The target is a polymerase beta nucleotidyltransferase domain-containing protein from Runella.

Target sequence: MQSLTTIIQYLENSLFFQTYNLEKIGIFGSVAREEDANDLDLLIDGDPSDFKKWIQFKEKIEADLAIKVDIMFEKYADPIILYRAKKDLIYATRH

Starting antibody, heavy (HC) and light (LC) chains each numbered sequentially: VH: QVQLQESGPGLVKPSETLSLTCTVSGYSISGSDYWGWIRQPPGKGLEWIGSIIATRIYFYNPSLKTRVTISVDTSKNQFSLKLSSVTAADTAVYYCARGLIYDSESDGESRVALDIWGQGTMVTVSS VL: QSALTQPPSASGSPGQSVTISCTGTSSDVKNFDDVSWYQQHPGKAPKLMIYEVSKRPSGVPDRFSGSKSGNTASLTVSGLQAEDEADYYCSSLLGGALRVFGGGTKLTVL

A model of the two together, with the target as the first chain:
């Protein structure tokens, strides 16, 4: 199980921000609460166009961290789920 | 031969949750495919509800606000729709569909078209 | 009010050609290069007839063809047959991932 700190470091040391034109990647759910987690929940504030690139994004993280990844886009997320996510939300940021 | 079949209650009371399941046969849903829910009120047009891609990337129609959840059970080869707080306006035929993901010739970005549809199931919201 | 506008009806006699238009009225349409067309007989599910403006899936007769000019896509049905009587819907993505459908066109074969 990867820790929240390890996951943030992984994302912040990655090329994802440049490659996917992101300023930040939101982490929420059990990982963000530092609980035992089956999944890594990510919130993306970005353009969801080009579905294949987001599949590749998900698969790369899953392979590198050995955890299943759920992705939501802020514009197309369920607002109740988004409201609950924002209570826990921790960002990895582009530097 | 790939087939999709919707199932669930045909009658739902106002303010309750509409819950539907799409069973996929002849094809595994655990790949990198696009799966969607679409509805059609009687005598009206088609409305996209939401989609799930690669079982874990979720998109919902913003006009349905807080009411939609789509989930996947890969062990049963099924995906599901929940629509909460229903009203008479949610009376419709509900379809599940598979999306063909293709690369656009114009810019190389991926697109989708809904190439396989379920038969549809009528859901009536009434007291 | 849909972001894709279709005429509510169209008609033709057997053997003729009929064209159904679909116009993107939102500034969010992207090149309008992803248009798909769906045929729906009464009481049946929609069937994909055309994708990516002009491509036919396997099993769709070549008398169904698609094209576009600017933000207007067209479905042409040539050699009109009785079984072509159905509702036809266009569809496109807006603003990244919002799938929209036109209001539909009822095609009548006279």
């Amino acid at each position: 199980m990867q820790s929240l700190t390890t996951i943030i470091q992984y994302l912040e040391n990655s090329l994802f921000f440049q490659t996917y034109n992101l300023e930040k990647i939101g982490i929420f759910g059990s990982v963000a609460r530092e609980e035992d987690a089956n999944d890594l929940d990510l919130l993306i504030d970005g353009d969801p166009s080009d579905f294949k690139k987001w599949i590749q994004f998900k698969e790369k993280i899953e392979a590198d961290l050995a955890i299943k990844v759920d992705i939501m886009f802020e514009k197309y997320a369920d607002p109740i789920i988004l409201y609950r996510a924002k209570k826990d939300l921790i960002y990895a940021t582009r530097h | 031969q790939v087939q999709l079949q919707e199932s669930g209650p045909g009658l739902v009371k106002p303010s309750e949750t509409l819950s539907l399941t799409c069973t996929v046969s002849g094809y595994s849903i655990s790949g990198s495919d696009y799966w969607g829910w679409i509805r059609q009120p009687p005598g009206k047009g088609l409305e996209w509800i939401g989609s799930i891609i690669a079982t874990r990337i979720y998109f919902y129609n913003p006009s349905l606000k807080t009411r939609v959840t789509i989930s996947v059970d890969t062990s049963k080869n099924q995906f599901s729709l929940k629509l909460s707080s229903v009203t008479a306006a949610d009376t419709a035929v509900y379809y599940c569909a598979r999306g063909l993901i293709y690369d656009s010739e114009s810019d190389g970005e991926s697109r989708v078209a809904l190439d396989i549809w379920g038969q549809g199931t009528m859901v009536t919201v009434s007291s | 009010q849909s972001a894709l506008t279709q005429p509510p009806s169209a008609s033709g006699s057997p053997g003729q050609s009929v064209t159904i238009s679909c116009t993107g009225t939102s500034s969010d349409v992207k090149n309008f290069d992803d248009v798909s067309w769906y045929q729906q007989h009464p009481g049946k599910a929609p069937k994909l007839m055309i994708y990516e403006v002009s491509k036919r899936p396997s099993g769709v007769p070549d008398r169904f063809s698609g094209s576009k000019s600017g933000n207007t896509a067209s479905l042409t049905v040539s050699g009109l047959q009785a079984e072509d009587e159905a509702d036809y819907y266009c569809s496109s993505l807006l603003g990244g991932a919002l799938r929209v459908f036109g209001g539909g066109t009822k095609l009548t074969v006279l």

Every structure and binding outcome here is computed, and none comes from a measurement.

## Mutant 1

Problem: HC E109 rests on target D50, and HC V112 on target F51. What do E to M at position 109 and V to P at position 112 do?

Solution: They are predicted to boost binding, and both carry forward. M109 touches target S49 and D50, while P112 stays on F51. Removing a negative charge beside D50 may help, though the substitutions are not separated.

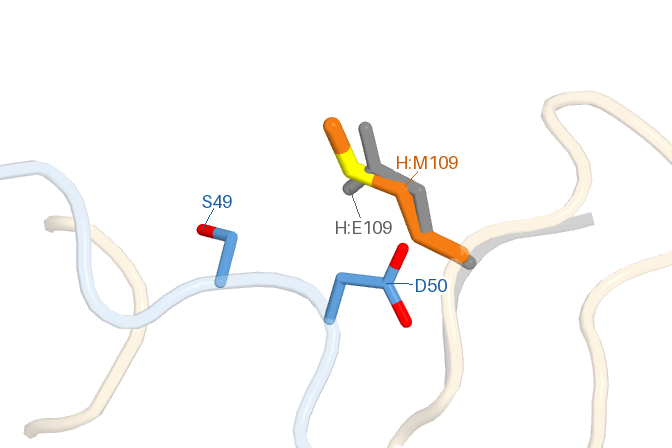
HC E to M at position 109 near target S49 and D50, with the old side chain gray, the new orange and the target blue. Dashes in these pictures mark polar contacts in a single prediction; the text counts only contacts that most of the models share.

## Mutant 2

Problem: HC Y60 contacts target Y76 and D78, while HC S110 hydrogen-bonds to target D50, F51 and K52. How do Y to I at position 60 and S to M at position 110 fare?

Solution: The mutant ranks far lower, with no reliable docked structure. Methionine lacks serine's hydroxyl and needs more room, but I60 may share the blame.

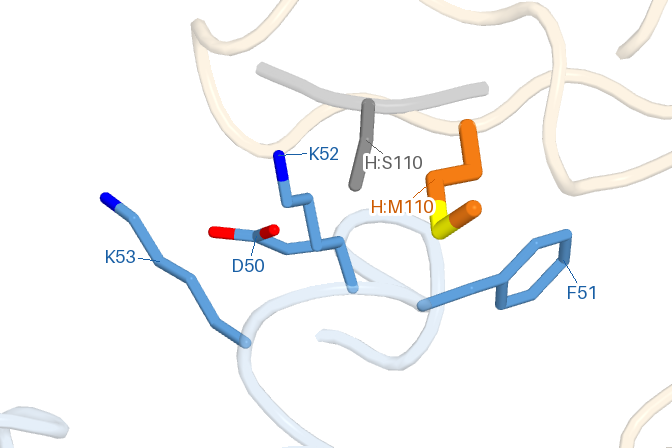
HC S to M at position 110, with target D50 through K53.

## Mutant 3

Problem: HC G108 grazes target D50, and the LC G95 backbone hydrogen-bonds to target Y76. What follows from G to R at position 108 and G to D at position 95?

Solution: Predicted binding diminishes. D95 forms a salt bridge with target K75 and hydrogen-bonds to Y76, while R108 hardly reaches D50. These contacts don't explain the decline; the loops may need glycine's flexibility.

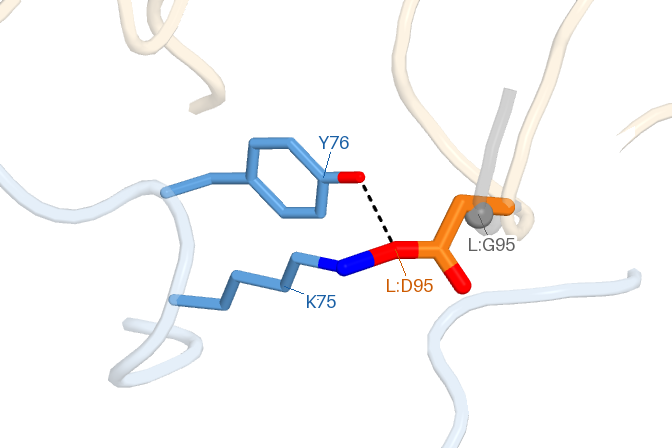
LC G to D at position 95, with target K75 and Y76.

## Mutant 4

Problem: HC T55 has no lasting target contact, and LC L98 lies against target Y76. What about T to E at position 55 and L to Y at position 98?

Solution: This pair ranks higher and is kept. Y98 still meets Y76, perhaps with a broader surface. E55 makes no lasting contact, but its contribution cannot be excluded.

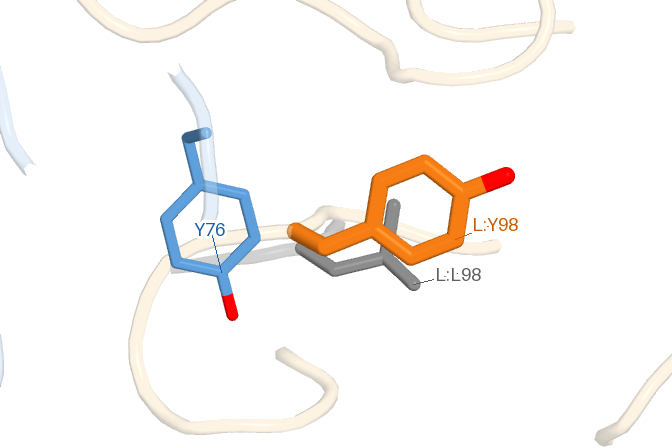
LC L to Y at position 98, with target Y76.

## Mutant 5

Problem: HC R56 forms salt bridges with target D39 and D70, and HC S110 bonds to target D50 through K52. What happens with R to S at position 56 and S to Y at position 110?

Solution: Predicted binding falls sharply, and the placement becomes uncertain. Lost charge pairing, crowding by tyrosine, or both could be responsible.

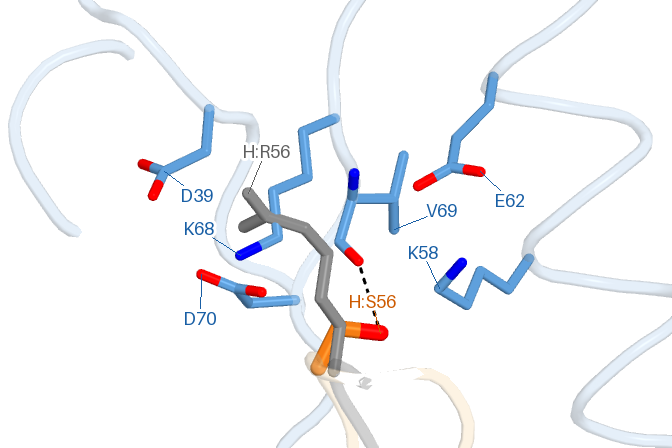
HC R to S at position 56, with target residues including D39 and D70.

## Mutant 6

Problem: HC Y34 touches target F51, and LC Y98 touches target Y76. Do Y to S at position 34 and Y to R at position 98 matter?

Solution: The ranking hardly moves, and neither is adopted. S34 loses F51, while R98 still lies against Y76. The Y34 ring seems dispensable here, unless R98 compensates.

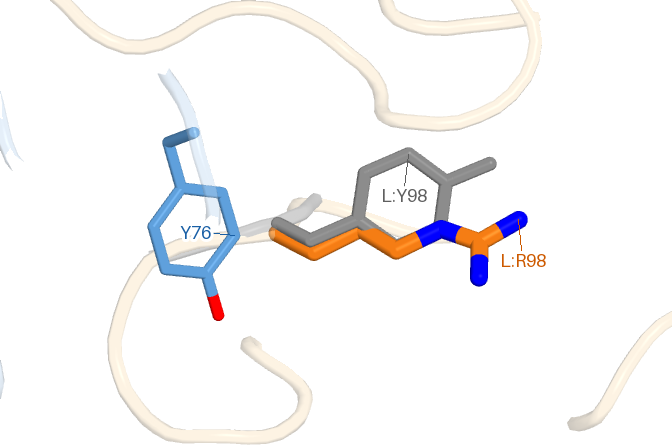
LC Y to R at position 98, with target Y76.

## Mutant 7

Problem: HC M109 sits against target D50. What does Y to replace it do, that is, M to Y at position 109 alone?

Solution: It is predicted to diminish binding greatly. Y109 makes no stable contact, and HC Y58 loses its backbone hydrogen bond with target I71. A rigid ring may fit poorly where a flexible chain settles, disturbing the wider interface.

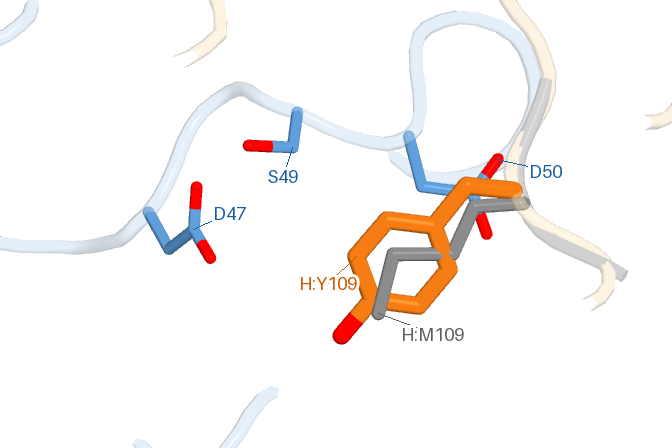
HC M to Y at position 109, with target D47, S49 and D50.

## Mutant 8

Problem: LC Y98 packs against target Y76. How does Y to R at position 98 fare by itself?

Solution: It ranks about level with the best design so far, which stays. R98 keeps the contact, suggesting that a long side chain can stand in for a ring. By comparison, the extra substitution in mutant 6 cost little.

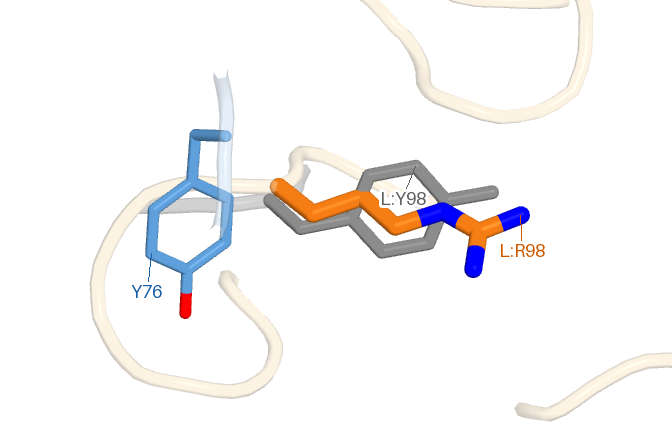
LC Y to R at position 98, beside target Y76.

## Mutant 9

Problem: HC Y60 now only brushes target Y76 and D78, while HC S110 bonds to target D50 through K52. What comes of Y to F at position 60 and S to R at position 110?

Solution: The mutant ranks much lower. F60 gains a backbone hydrogen bond with Y76 and packs against D78, but R110 loses serine's hydrogen bonds. That makes position 110 the likelier cause, despite the acidic D50 nearby.

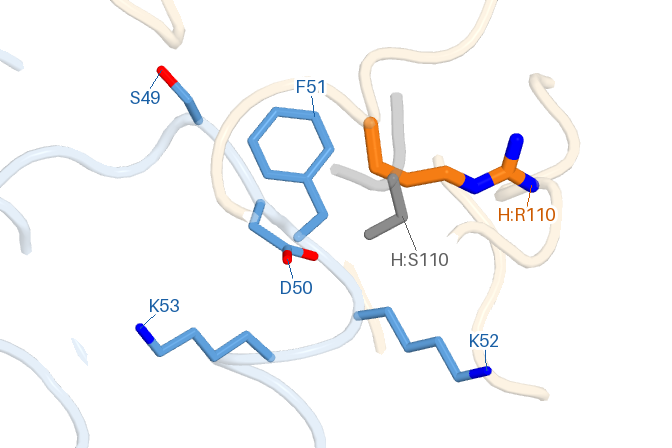
HC S to R at position 110, with target S49 through K53.

## Mutant 10

Problem: HC G31 skims target I55 and E59, and HC A54 rests on I55. What is the effect of G to L at position 31 and A to S at position 54?

Solution: Together they are predicted to diminish binding. S54 keeps I55 and adds hydrogen bonds to target K58, while L31 finds no steady partner. The contacts leave this unexplained, though replacing glycine could strain the loop.

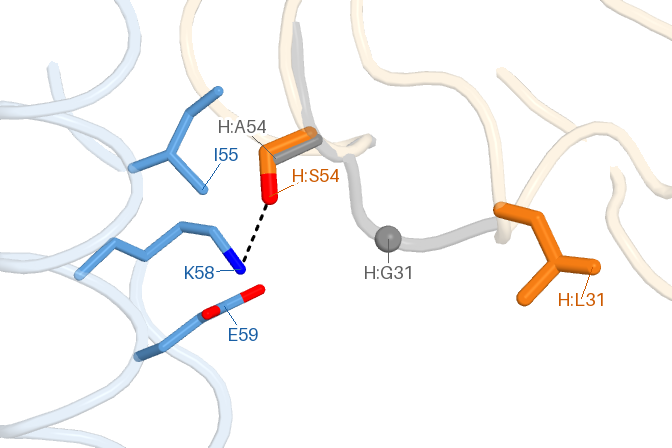
HC G to L at position 31 and A to S at position 54, with target I55, K58 and E59.

## Mutant 11

Problem: HC R56 pairs with target D39 and D70, and HC S110 with target D50 through K52. How do R to Y at position 56 and S to M at position 110 compare?

Solution: They rank far lower and yield no trustworthy complex. Tyrosine supplies bulk without charge, and methionine removes the hydroxyl, so either could explain it.

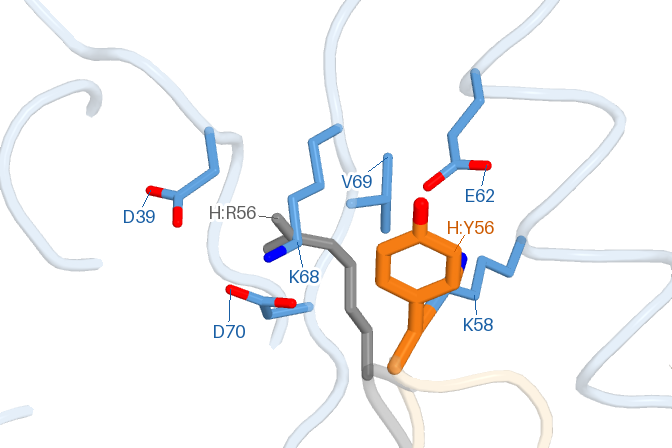
HC R to Y at position 56, with target residues including D39 and D70.

## Mutant 12

Problem: HC I57 nestles among target W54, I55, K58 and I71. HC Y58 touches target D70 and M72 and pairs backbones with I71. What do I to E at position 57 and Y to K at position 58 bring?

Solution: Predicted binding drops steeply, with no dependable binding mode. Burying glutamate in a largely hydrophobic patch is probably costly, and losing the tyrosine ring may add to that.

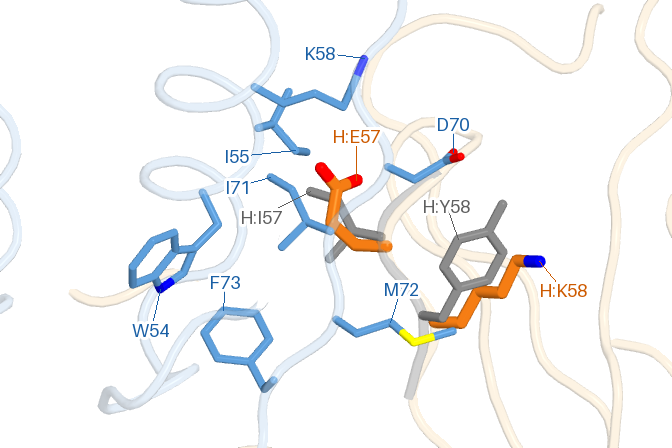
HC I to E at position 57 and Y to K at position 58, overlaid on the earlier pose with target W54, I55, K58 and D70 through F73.

## Mutant 13

Problem: HC I53 contacts target F51 and I55. Does I to L at position 53 make a difference?

Solution: It is predicted to boost binding and joins the best design so far. L53 keeps the same partners, so shifting the side chain's branch point probably improves the fit. Elsewhere, HC T66 gains a backbone hydrogen bond to target D78, while HC I57 loses I55.

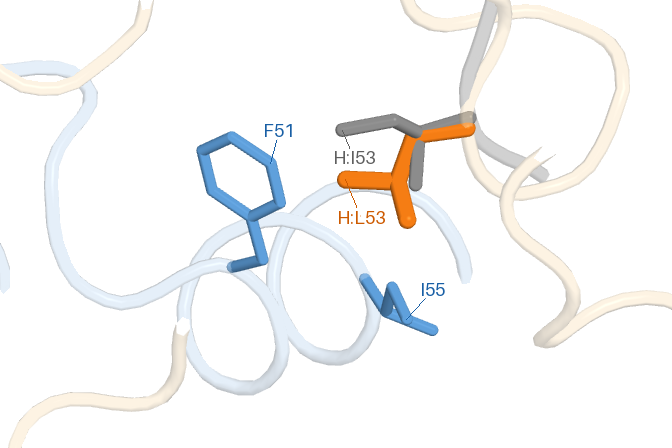
HC I to L at position 53, with target F51 and I55.

## Mutant 14

Problem: HC A54 sits on target I55, and HC G108 grazes target D50. What about A to Q at position 54 and G to R at position 108?

Solution: The ranking falls a long way, and the antibody cannot be placed reliably. Both positions may favor small residues, although neither is tested alone.

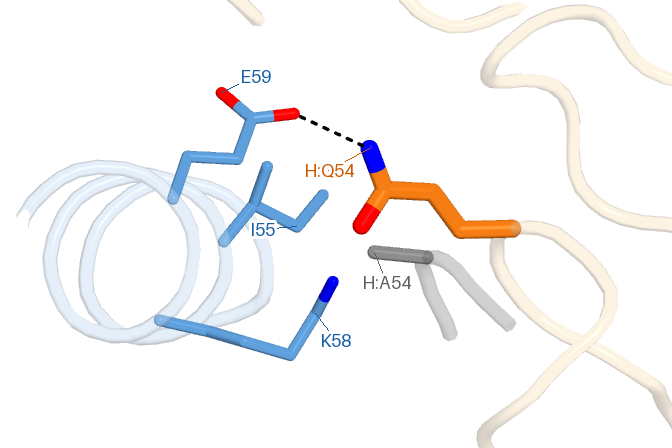
HC A to Q at position 54, with target I55, K58 and E59.

## Mutant 15

Problem: HC S110 bonds to target D50 through K52, and LC G96 lightly touches target P48, S49, F51 and Y76. How do S to Y at position 110 and G to N at position 96 fare?

Solution: Binding is predicted to diminish severely, with no convincing docked structure. Every mutant replacing S110 with something larger ranks far lower, suggesting a tight site, though each carries another substitution.

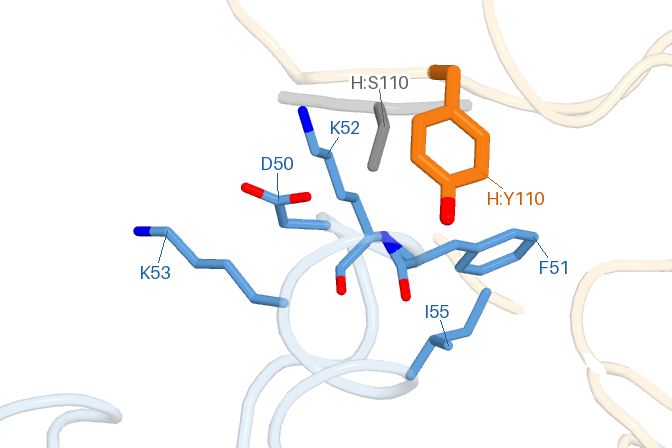
HC S to Y at position 110, with target D50 through K53 and I55.

## Mutant 16

Problem: HC Y34 and HC P112 both touch target F51. What follows from Y to F at position 34 and P to L at position 112?

Solution: This mutant ranks lower. Both new residues still meet F51, but HC Y58 and T66 lose hydrogen bonds to target D70 and D78, while HC Y60 gains one with target Y76. Since position 34 tolerated serine, losing proline's rigidity is the likelier cause.

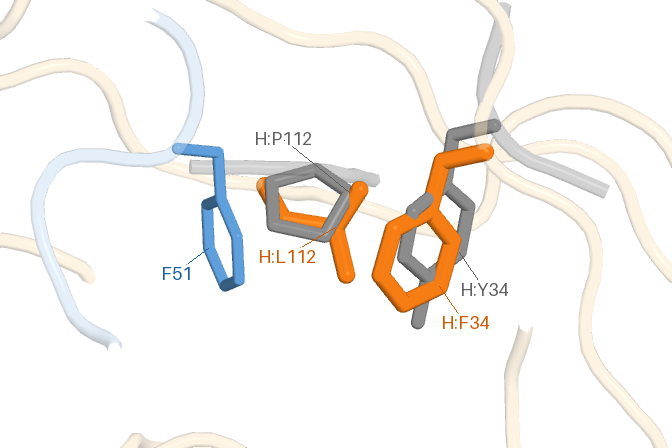
HC Y to F at position 34 and P to L at position 112, with target F51.

## What this target wants

The overall best is mutant 13, which ranks far above the start and has a confidently predicted interface. It carries HC L53, E55, M109 and P112, plus LC Y98.

Final sequence: VH: QVQLQESGPGLVKPSETLSLTCTVSGYSISGSDYWGWIRQPPGKGLEWIGSILAERIYFYNPSLKTRVTISVDTSKNQFSLKLSSVTAADTAVYYCARGLIYDSESDGMSRPALDIWGQGTMVTVSS VL: QSALTQPPSASGSPGQSVTISCTGTSSDVKNFDDVSWYQQHPGKAPKLMIYEVSKRPSGVPDRFSGSKSGNTASLTVSGLQAEDEADYYCSSLLGGAYRVFGGGTKLTVL

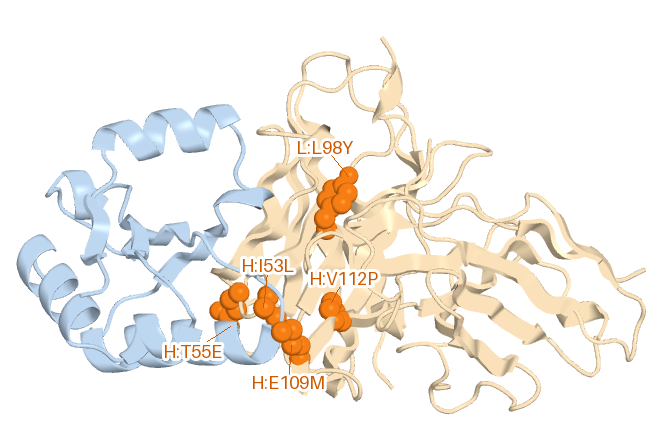
The final complex, with the target pale blue, the antibody pale orange and substituted side chains as orange spheres.

The predictions favor hydrophobic cover over target F51, W54, I55 and I71, supplied by HC L53, I57, F59 and P112. Leucine beats isoleucine at HC 53, and flexible methionine beats tyrosine at HC 109. Against target Y76, LC 98 accepts tyrosine or arginine.

Paired substitutions also suggest keeping the polar anchors: small HC S110 bonding to target D50 through K52, positive HC R56 beside target D39 and D70, and HC Y58 along target D70 through M72.

The predictions discourage bulk at HC 110, charge at HC 57, and enlarging HC A54 or the loop glycines tested. A new salt bridge or hydrogen bond does not by itself ensure a higher rank.